Scientist: The target is the bacterial large ribosomal subunit protein bL21: MFAIIETGGKQIKVEEGQEIFVEKLDVNEGDTFTFDKVLFVGGDSVKVGAPTVEGATVTATVNKQGRGKKITVFTYKRRKNSKRKKGHRQPYTKLTIDKINA

The starting binder is: SLYARAMALLTRILESFDSRIHSITLTVMRAAQRMKRTGDVRALLRTARNGRRDFRRYFASPEADVSERDKRRVMRLIDEAIRVIREAQ

Predicted structure:
Amino acid sequence: MFAIIETGGKQIKVEEGQEIFVEKLDVNEGDTFTFDKVLFVGGDSVKVGAPTVEGATVTATVNKQGRGKKITVFTYKRRKNSKRKKGHRQPYTKLTIDKINA
Amino acid sequence: SLYARAMALLTRILESFDSRIHSITLTVMRAAQRMKRTGDVRALLRTARNGRRDFRRYFASPEADVSERDKRRVMRLIDEAIRVIREAQ
Repeated sequence: MFAIIETGGKQIKVEEGQEIFVEKLDVNEGDTFTFDKVLFVGGDSVKVGAPTVEGATVTATVNKQGRGKKITVFTYKRRKNSKRKKGHRQPYTKLTIDKINA
Repeated sequence: SLYARAMALLTRILESFDSRIHSITLTVMRAAQRMKRTGDVRALLRTARNGRRDFRRYFASPEADVSERDKRRVMRLIDEAIRVIREAQ
């Protein structure tokens, strides 16, 4: 089972137990956070949001607040005509997906 | 059913990790959901064809950080979805 959530203006695919990196959230390390903008739930039963799946949430545990490390990793994956300066640091929040509530 | 067959193919497109691919795919999925409710297969077909065009445009752009293998996979899957929808008319 997986879901697609919207956070930071991006549609991010998530699975239970997965670590994800998102645009900085106003949260503390160790907090439980709930994503309430679930756009899609896939698996045995499919639910498509219009635009969100009503009643669906994704709960996660905040691992870390940081800057630049995983944004650099994402852009390290083959960017066409990359002119990005090394050292640009985008704030991020690292989370572990605990449960998809659908 | 048409809904089930179309959704299975569209769901396989979501194996990508690209946010733009997800956004385009979700638009087609919403049309499939509406078709399930309304029976309007022609509207679904139109939306799926628009999605295919949007994939091609995106993959041709410098913004696309998508492997050639994944581009081919996405195009095959949307083409198959369109074929399934067209045959159901």

Colleague: Every structure and binding effect we discuss is a computational prediction, not a measurement.

Scientist: With the starting binder as the reference, does L26->Y raise, lower or preserve predicted binding?

Colleague: It lowers it. The binder's L26, in helix 2, rests against L39 and F40 on a target strand. With tyrosine there, no reliable bound arrangement emerges. A larger ring with a polar hydroxyl probably fits this nonpolar spot poorly.

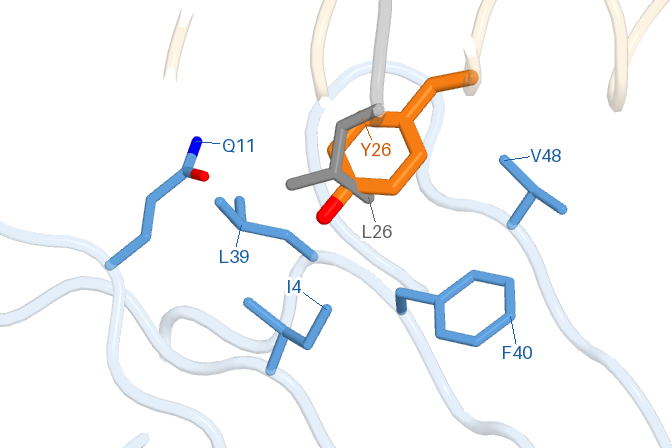
L26->Y near target I4, L39 and F40, with the old side chain gray, the new one orange and target residues blue. Dashes in these pictures mark polar contacts in a single prediction; the discussion ignores those that don't recur across predictions.

Scientist: What consequence does R30->Q + A64->L have for binding?

Colleague: Essentially none is predicted, so the reference stays. Glutamine at binder position 30, in helix 2, keeps arginine's hydrogen bond to the backbone of target G49, suggesting that this bond needs no positive charge. Binder loop position 64 has no lasting target contact either way. The binder's Q33 stops packing against target V48, at little apparent cost.

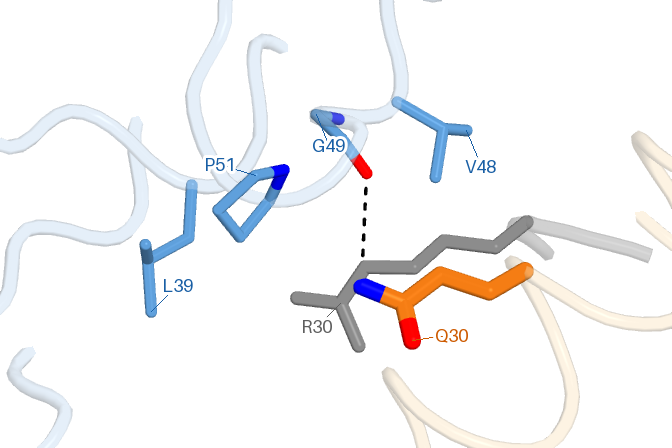
R30->Q beside target V48, G49 and P51.

Scientist: In what direction, if any, would M7->W + M29->L move binding?

Colleague: Sharply downward, by the prediction. The binder's M7 in helix 1 and M29 in helix 2 both lie against target V48, and M29 also meets target F40. The variant has no dependable docked structure. Bulky tryptophan or branched leucine may fit badly where flexible methionines could adapt, but their effects can't be separated.

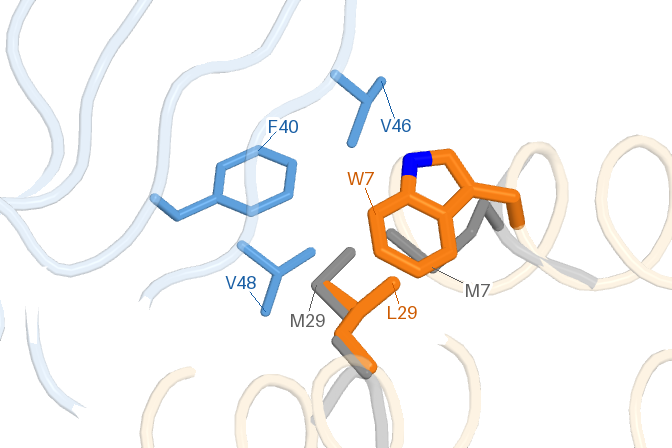
M7->W + M29->L laid onto the earlier design's pose, with target F40, V46 and V48.

Scientist: True or false: the A8->R variant would outperform the reference.

Colleague: False, they are predicted to roughly tie, and we keep the reference. Binder position 8 is in helix 1, but neither alanine nor arginine there holds a contact with the target. The added charge presumably just meets solvent.

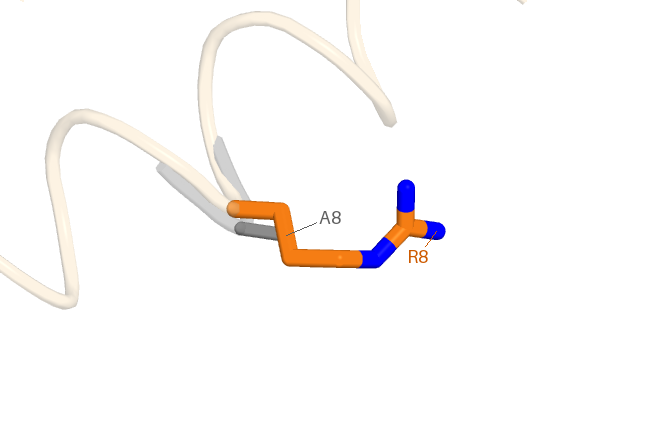
A8->R, with no target residue close enough to draw.

Scientist: Does L14->R + A64->K cost us anything in binding?

Colleague: Yes, a great deal of predicted binding is lost. The binder's L14, in helix 1, nestles against target F2, I4 and F40, and its backbone hydrogen-bonds to target K13. The variant can't be placed with confidence. Burying a charge in that oily cluster is the likely problem, since A64 has no steady contact, though neither mutation is tried alone.

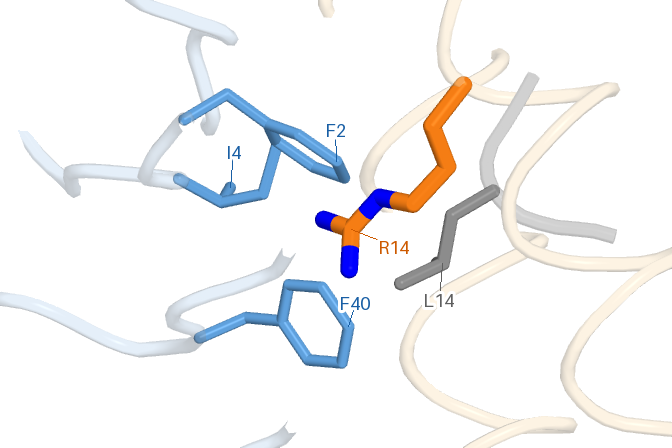
L14->R among target F2, I4 and F40.

Scientist: Does L26->I + A64->G raise, lower or preserve binding?

Colleague: It lowers predicted binding. Isoleucine at binder position 26 keeps target L39 but trades F40 for I4. The binder's S19 loses its hydrogen bond to the target's Q11 backbone, while its R30 gains one to the target's P51 backbone. Branching nearer the helix backbone may shift the fit, though G64, still without target contact, could contribute by loosening its loop.

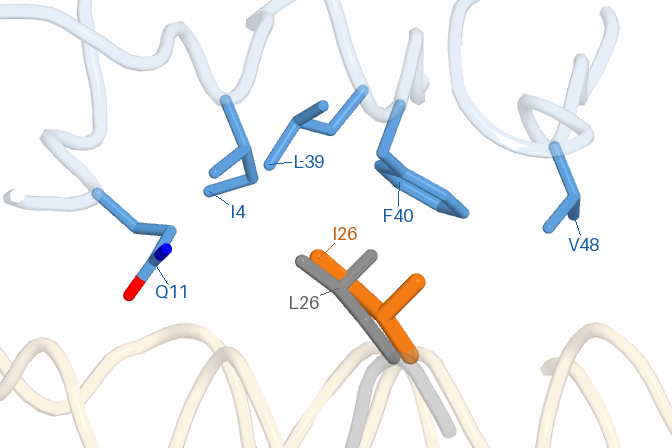
L26->I with target I4, L39 and F40.

Scientist: What does L26->Y + D65->Q do to binding?

Colleague: Predicted binding becomes much weaker. Again tyrosine replaces the leucine that meets target L39 and F40, and again the bound structure is uncertain. The drop is larger than with tyrosine alone, which the contacts don't explain, since the binder's loop residue D65 has no steady partner on the target.

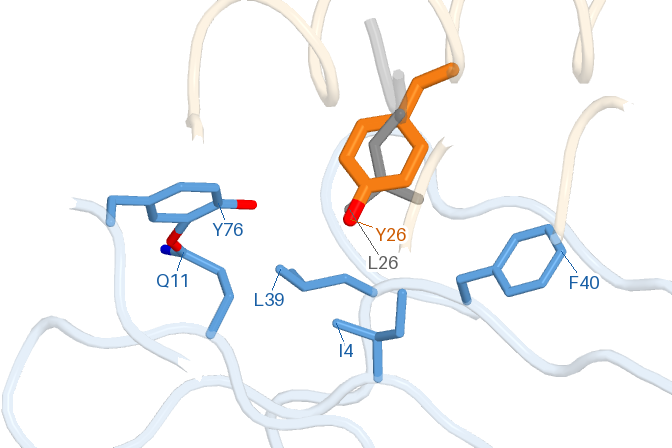
L26->Y near target Q11, L39 and F40.

Scientist: Which way, if any, would R30->S move binding?

Colleague: Steeply downward in the prediction, with no trustworthy placement of the binder. Arginine reaches the backbone of G49 in a target loop, as glutamine does in the earlier variant. Serine can also hydrogen-bond, but is probably too short to span that gap.

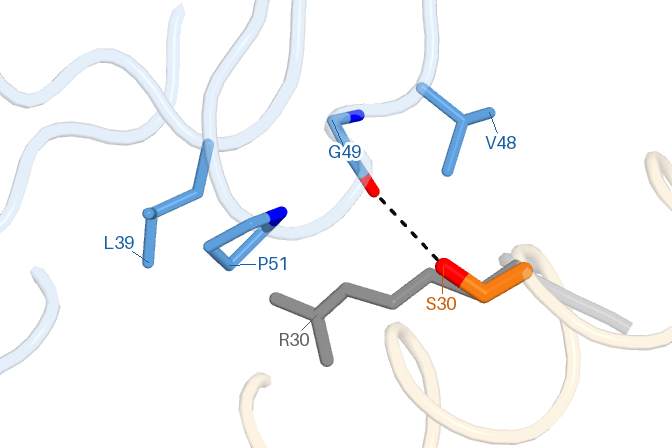
R30->S beside target V48, G49 and P51.

Scientist: True or false: D65->P would beat the reference.

Colleague: False, the two are expected to bind about equally, so the reference is unchanged. Neither residue at this binder loop position engages the target steadily. The loop seems to tolerate both the lost charge and proline's stiffer backbone.

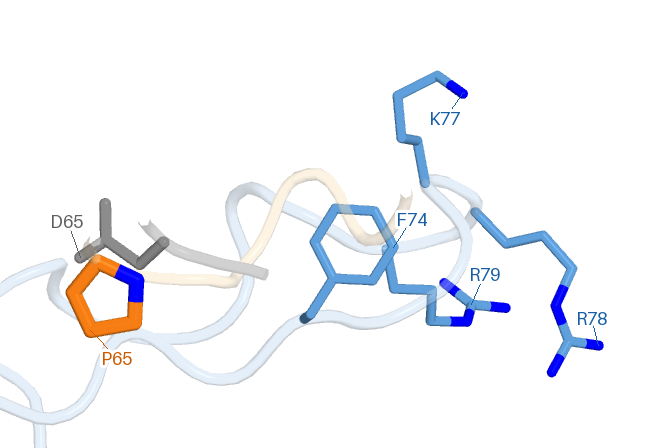
D65->P with target K77, R78 and R79.

Scientist: Is there a binding cost to H22->F?

Colleague: No, it brings a large predicted gain and becomes the reference. The binder's H22, in helix 2, packs against target I4 and hydrogen-bonds to the target's Q11 backbone. Phenylalanine gives up that bond but covers target I4, Q11 and K13. The binder's E15 and S16 also gain backbone hydrogen bonds to K13. A nonpolar group seems to suit this strand surface, where even glutamine and lysine offer carbon chains to lean on.

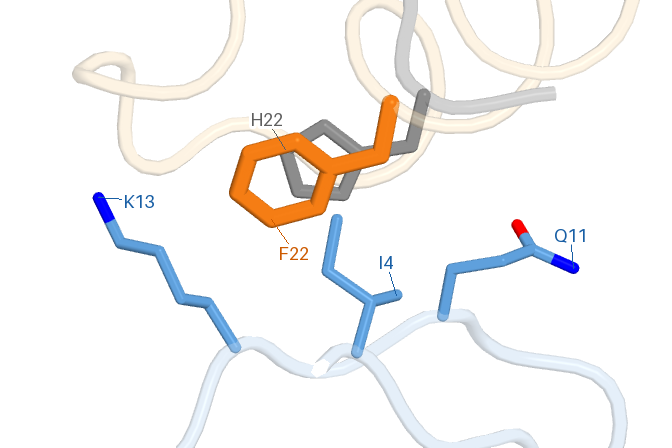
H22->F against target I4, Q11 and K13.

Scientist: Now that we carry F22, does L14->M + S16->D raise, lower or preserve binding?

Colleague: It greatly lowers predicted binding. The binder's M14 keeps only target F40, losing F2, I4 and the backbone bond to K13. In the following binder loop, D16 loses serine's backbone bond to K13. The binder's S19 also lets go of target Q11, although R30 gains a bond to the target's P51 backbone. Leucine's shape may matter beyond its oiliness, but aspartate could share the blame.

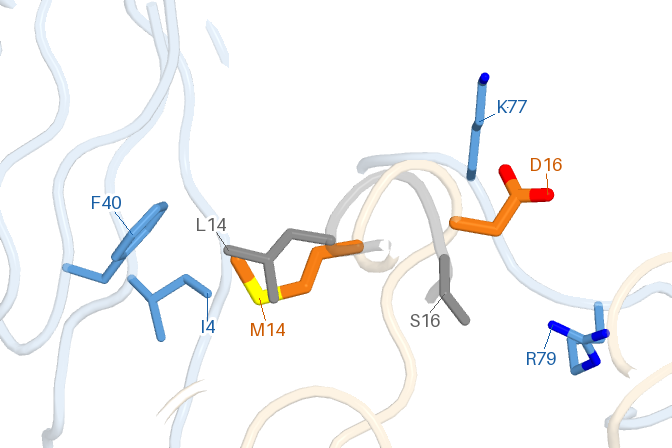
L14->M + S16->D, with the old binder laid onto the new pose, and target I4, F40, K77 and R79.

Scientist: How does M7->F + E15->Y affect binding?

Colleague: It is predicted to become far weaker, and no convincing complex forms. In the reference, the binder's M7 only grazes target F40, V46 and V48, while E15, at the end of helix 1, bonds through its backbone to target K13. Both variants with an aromatic residue at position 7 fare badly, hinting at limited room, but each carries a second mutation.

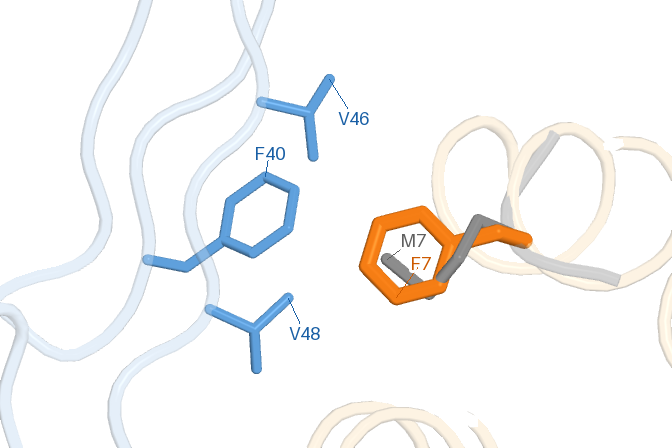
M7->F near target F40, V46 and V48.

Scientist: In what direction would E15->R alone move binding, if at all?

Colleague: Downward, according to the prediction. The backbone hydrogen bond to target K13 survives, so the contacts don't explain the drop. One possibility is electrostatic: a negative side chain becomes positive next to the target's lysine.

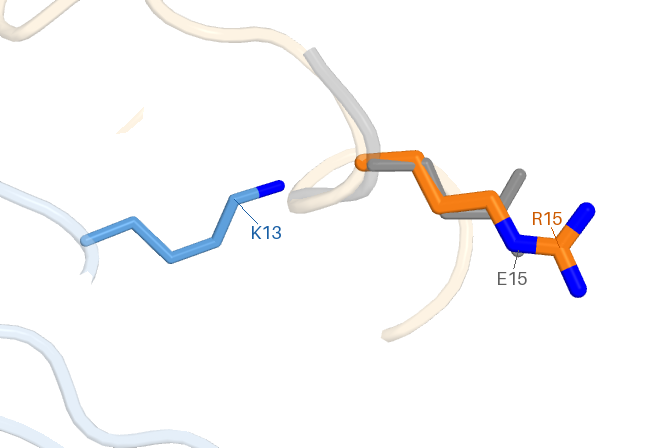
E15->R beside target K13.

Scientist: True or false: R30->K would outperform the reference.

Colleague: False, it is predicted to underperform. In this reference the binder's R30 merely brushes target V48, G49, A50 and P51, and lysine brushes the same loop except A50. That small difference says little. Since lysine keeps the charge, the broader hydrogen-bonding tip of arginine or glutamine may be what helps.

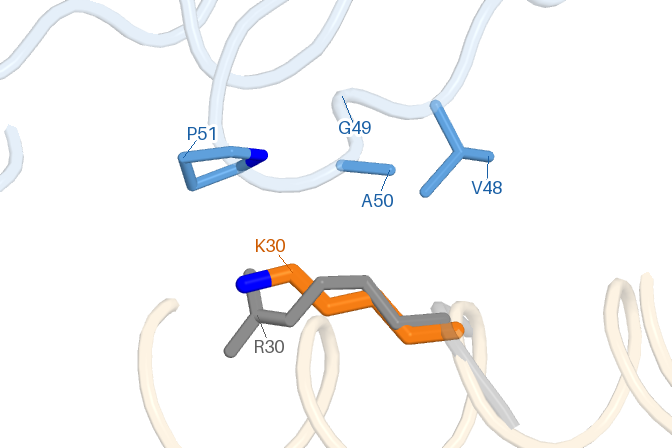
R30->K along target V48, G49, A50 and P51.

Scientist: Do we give up any binding with F22->A + L26->W?

Colleague: Yes, the predicted loss is large, and the binder's position becomes uncertain. Alanine removes the ring covering target I4, Q11 and K13, while tryptophan adds bulk where leucine meets target L39 and F40. A gap at one site, crowding at the other, or both could be responsible.

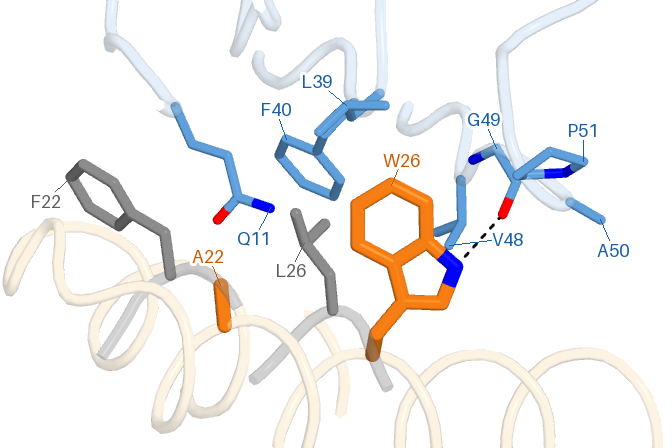
F22->A + L26->W with target Q11, L39 and F40.

Scientist: Does A8->P + F22->L raise, lower or preserve binding?

Colleague: It raises predicted binding, and both mutations enter the reference. The binder's L22 keeps target I4 and Q11 but releases K13. Its neighbors make new contacts, S23 with target Q11 and L26 with target I4, so the smaller side chain may let helix 2 settle closer. The binder's P8 has no steady target contact, but proline could reshape helix 1, so leucine can't take sole credit.

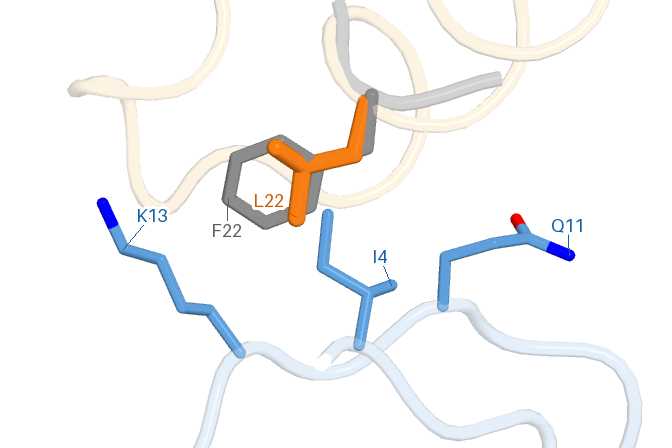
F22->L with target I4, Q11 and K13.

Scientist: What consequence does S23->R + M29->A have?

Colleague: Predicted binding becomes stronger, and this variant becomes the reference. In helix 2, the binder's R23 packs against target Q11 as serine did, while A29 gives up methionine's contact with target F40 and only skims V48. In helix 1, M7 gains packing with target V46, and T11 with target F2 and F40. The binder loses L14's backbone bond to target K13 and R30's packing against target G49. Trimming position 29 may make room for helix 1, though neither mutation is isolated.

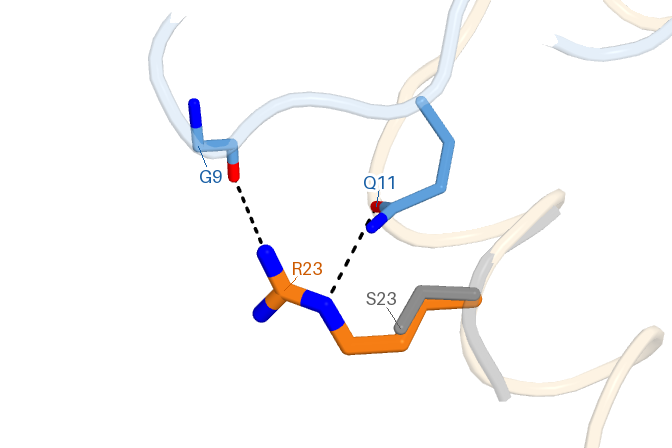
S23->R near target G9 and Q11.

Scientist: Which design is best overall?

Colleague: That last variant, which differs from the start by A8->P + H22->L + S23->R + M29->A. It is predicted to bind far better than the starting binder, with a confidently modelled interface.

Its sequence is: SLYARAMPLLTRILESFDSRILRITLTVARAAQRMKRTGDVRALLRTARNGRRDFRRYFASPEADVSERDKRRVMRLIDEAIRVIREAQ

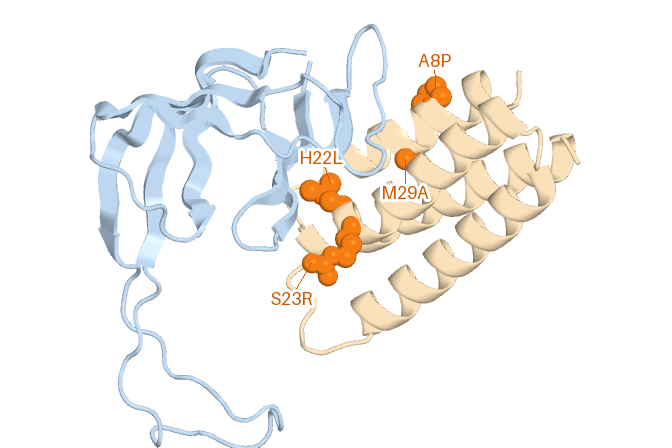
The final complex, with the target pale blue, the binder pale orange and side chains that differ from the start as orange spheres.

Scientist: So what does this target want from a binder?

Colleague: The predictions favor moderately sized nonpolar side chains over the target's strands. Binder L14 covers target F2, I4 and F40, L22 covers I4, Q11 and I12, and L26 covers I4, L39 and F40. Phenylalanine also beats histidine at position 22. Around this core, binder T11 meets target F2 and F40, M7 meets V46, and Q33 meets V48, while position 29 can be small.

At the edges, they favor keeping the binder's hydrogen bonds: S19 to target Q11, the E15 backbone to target K13, and a long polar side chain such as R30 to the target's G49 backbone. Binder F17 and R23 add packing against target K13 and Q11, respectively.

They disfavor tyrosine at binder position 26, serine or lysine at 30, and arginine at 15. On the weaker evidence of paired mutations, they also discourage replacing L14, putting isoleucine or tryptophan at 26, shrinking 22 to alanine, or placing an aromatic ring at 7.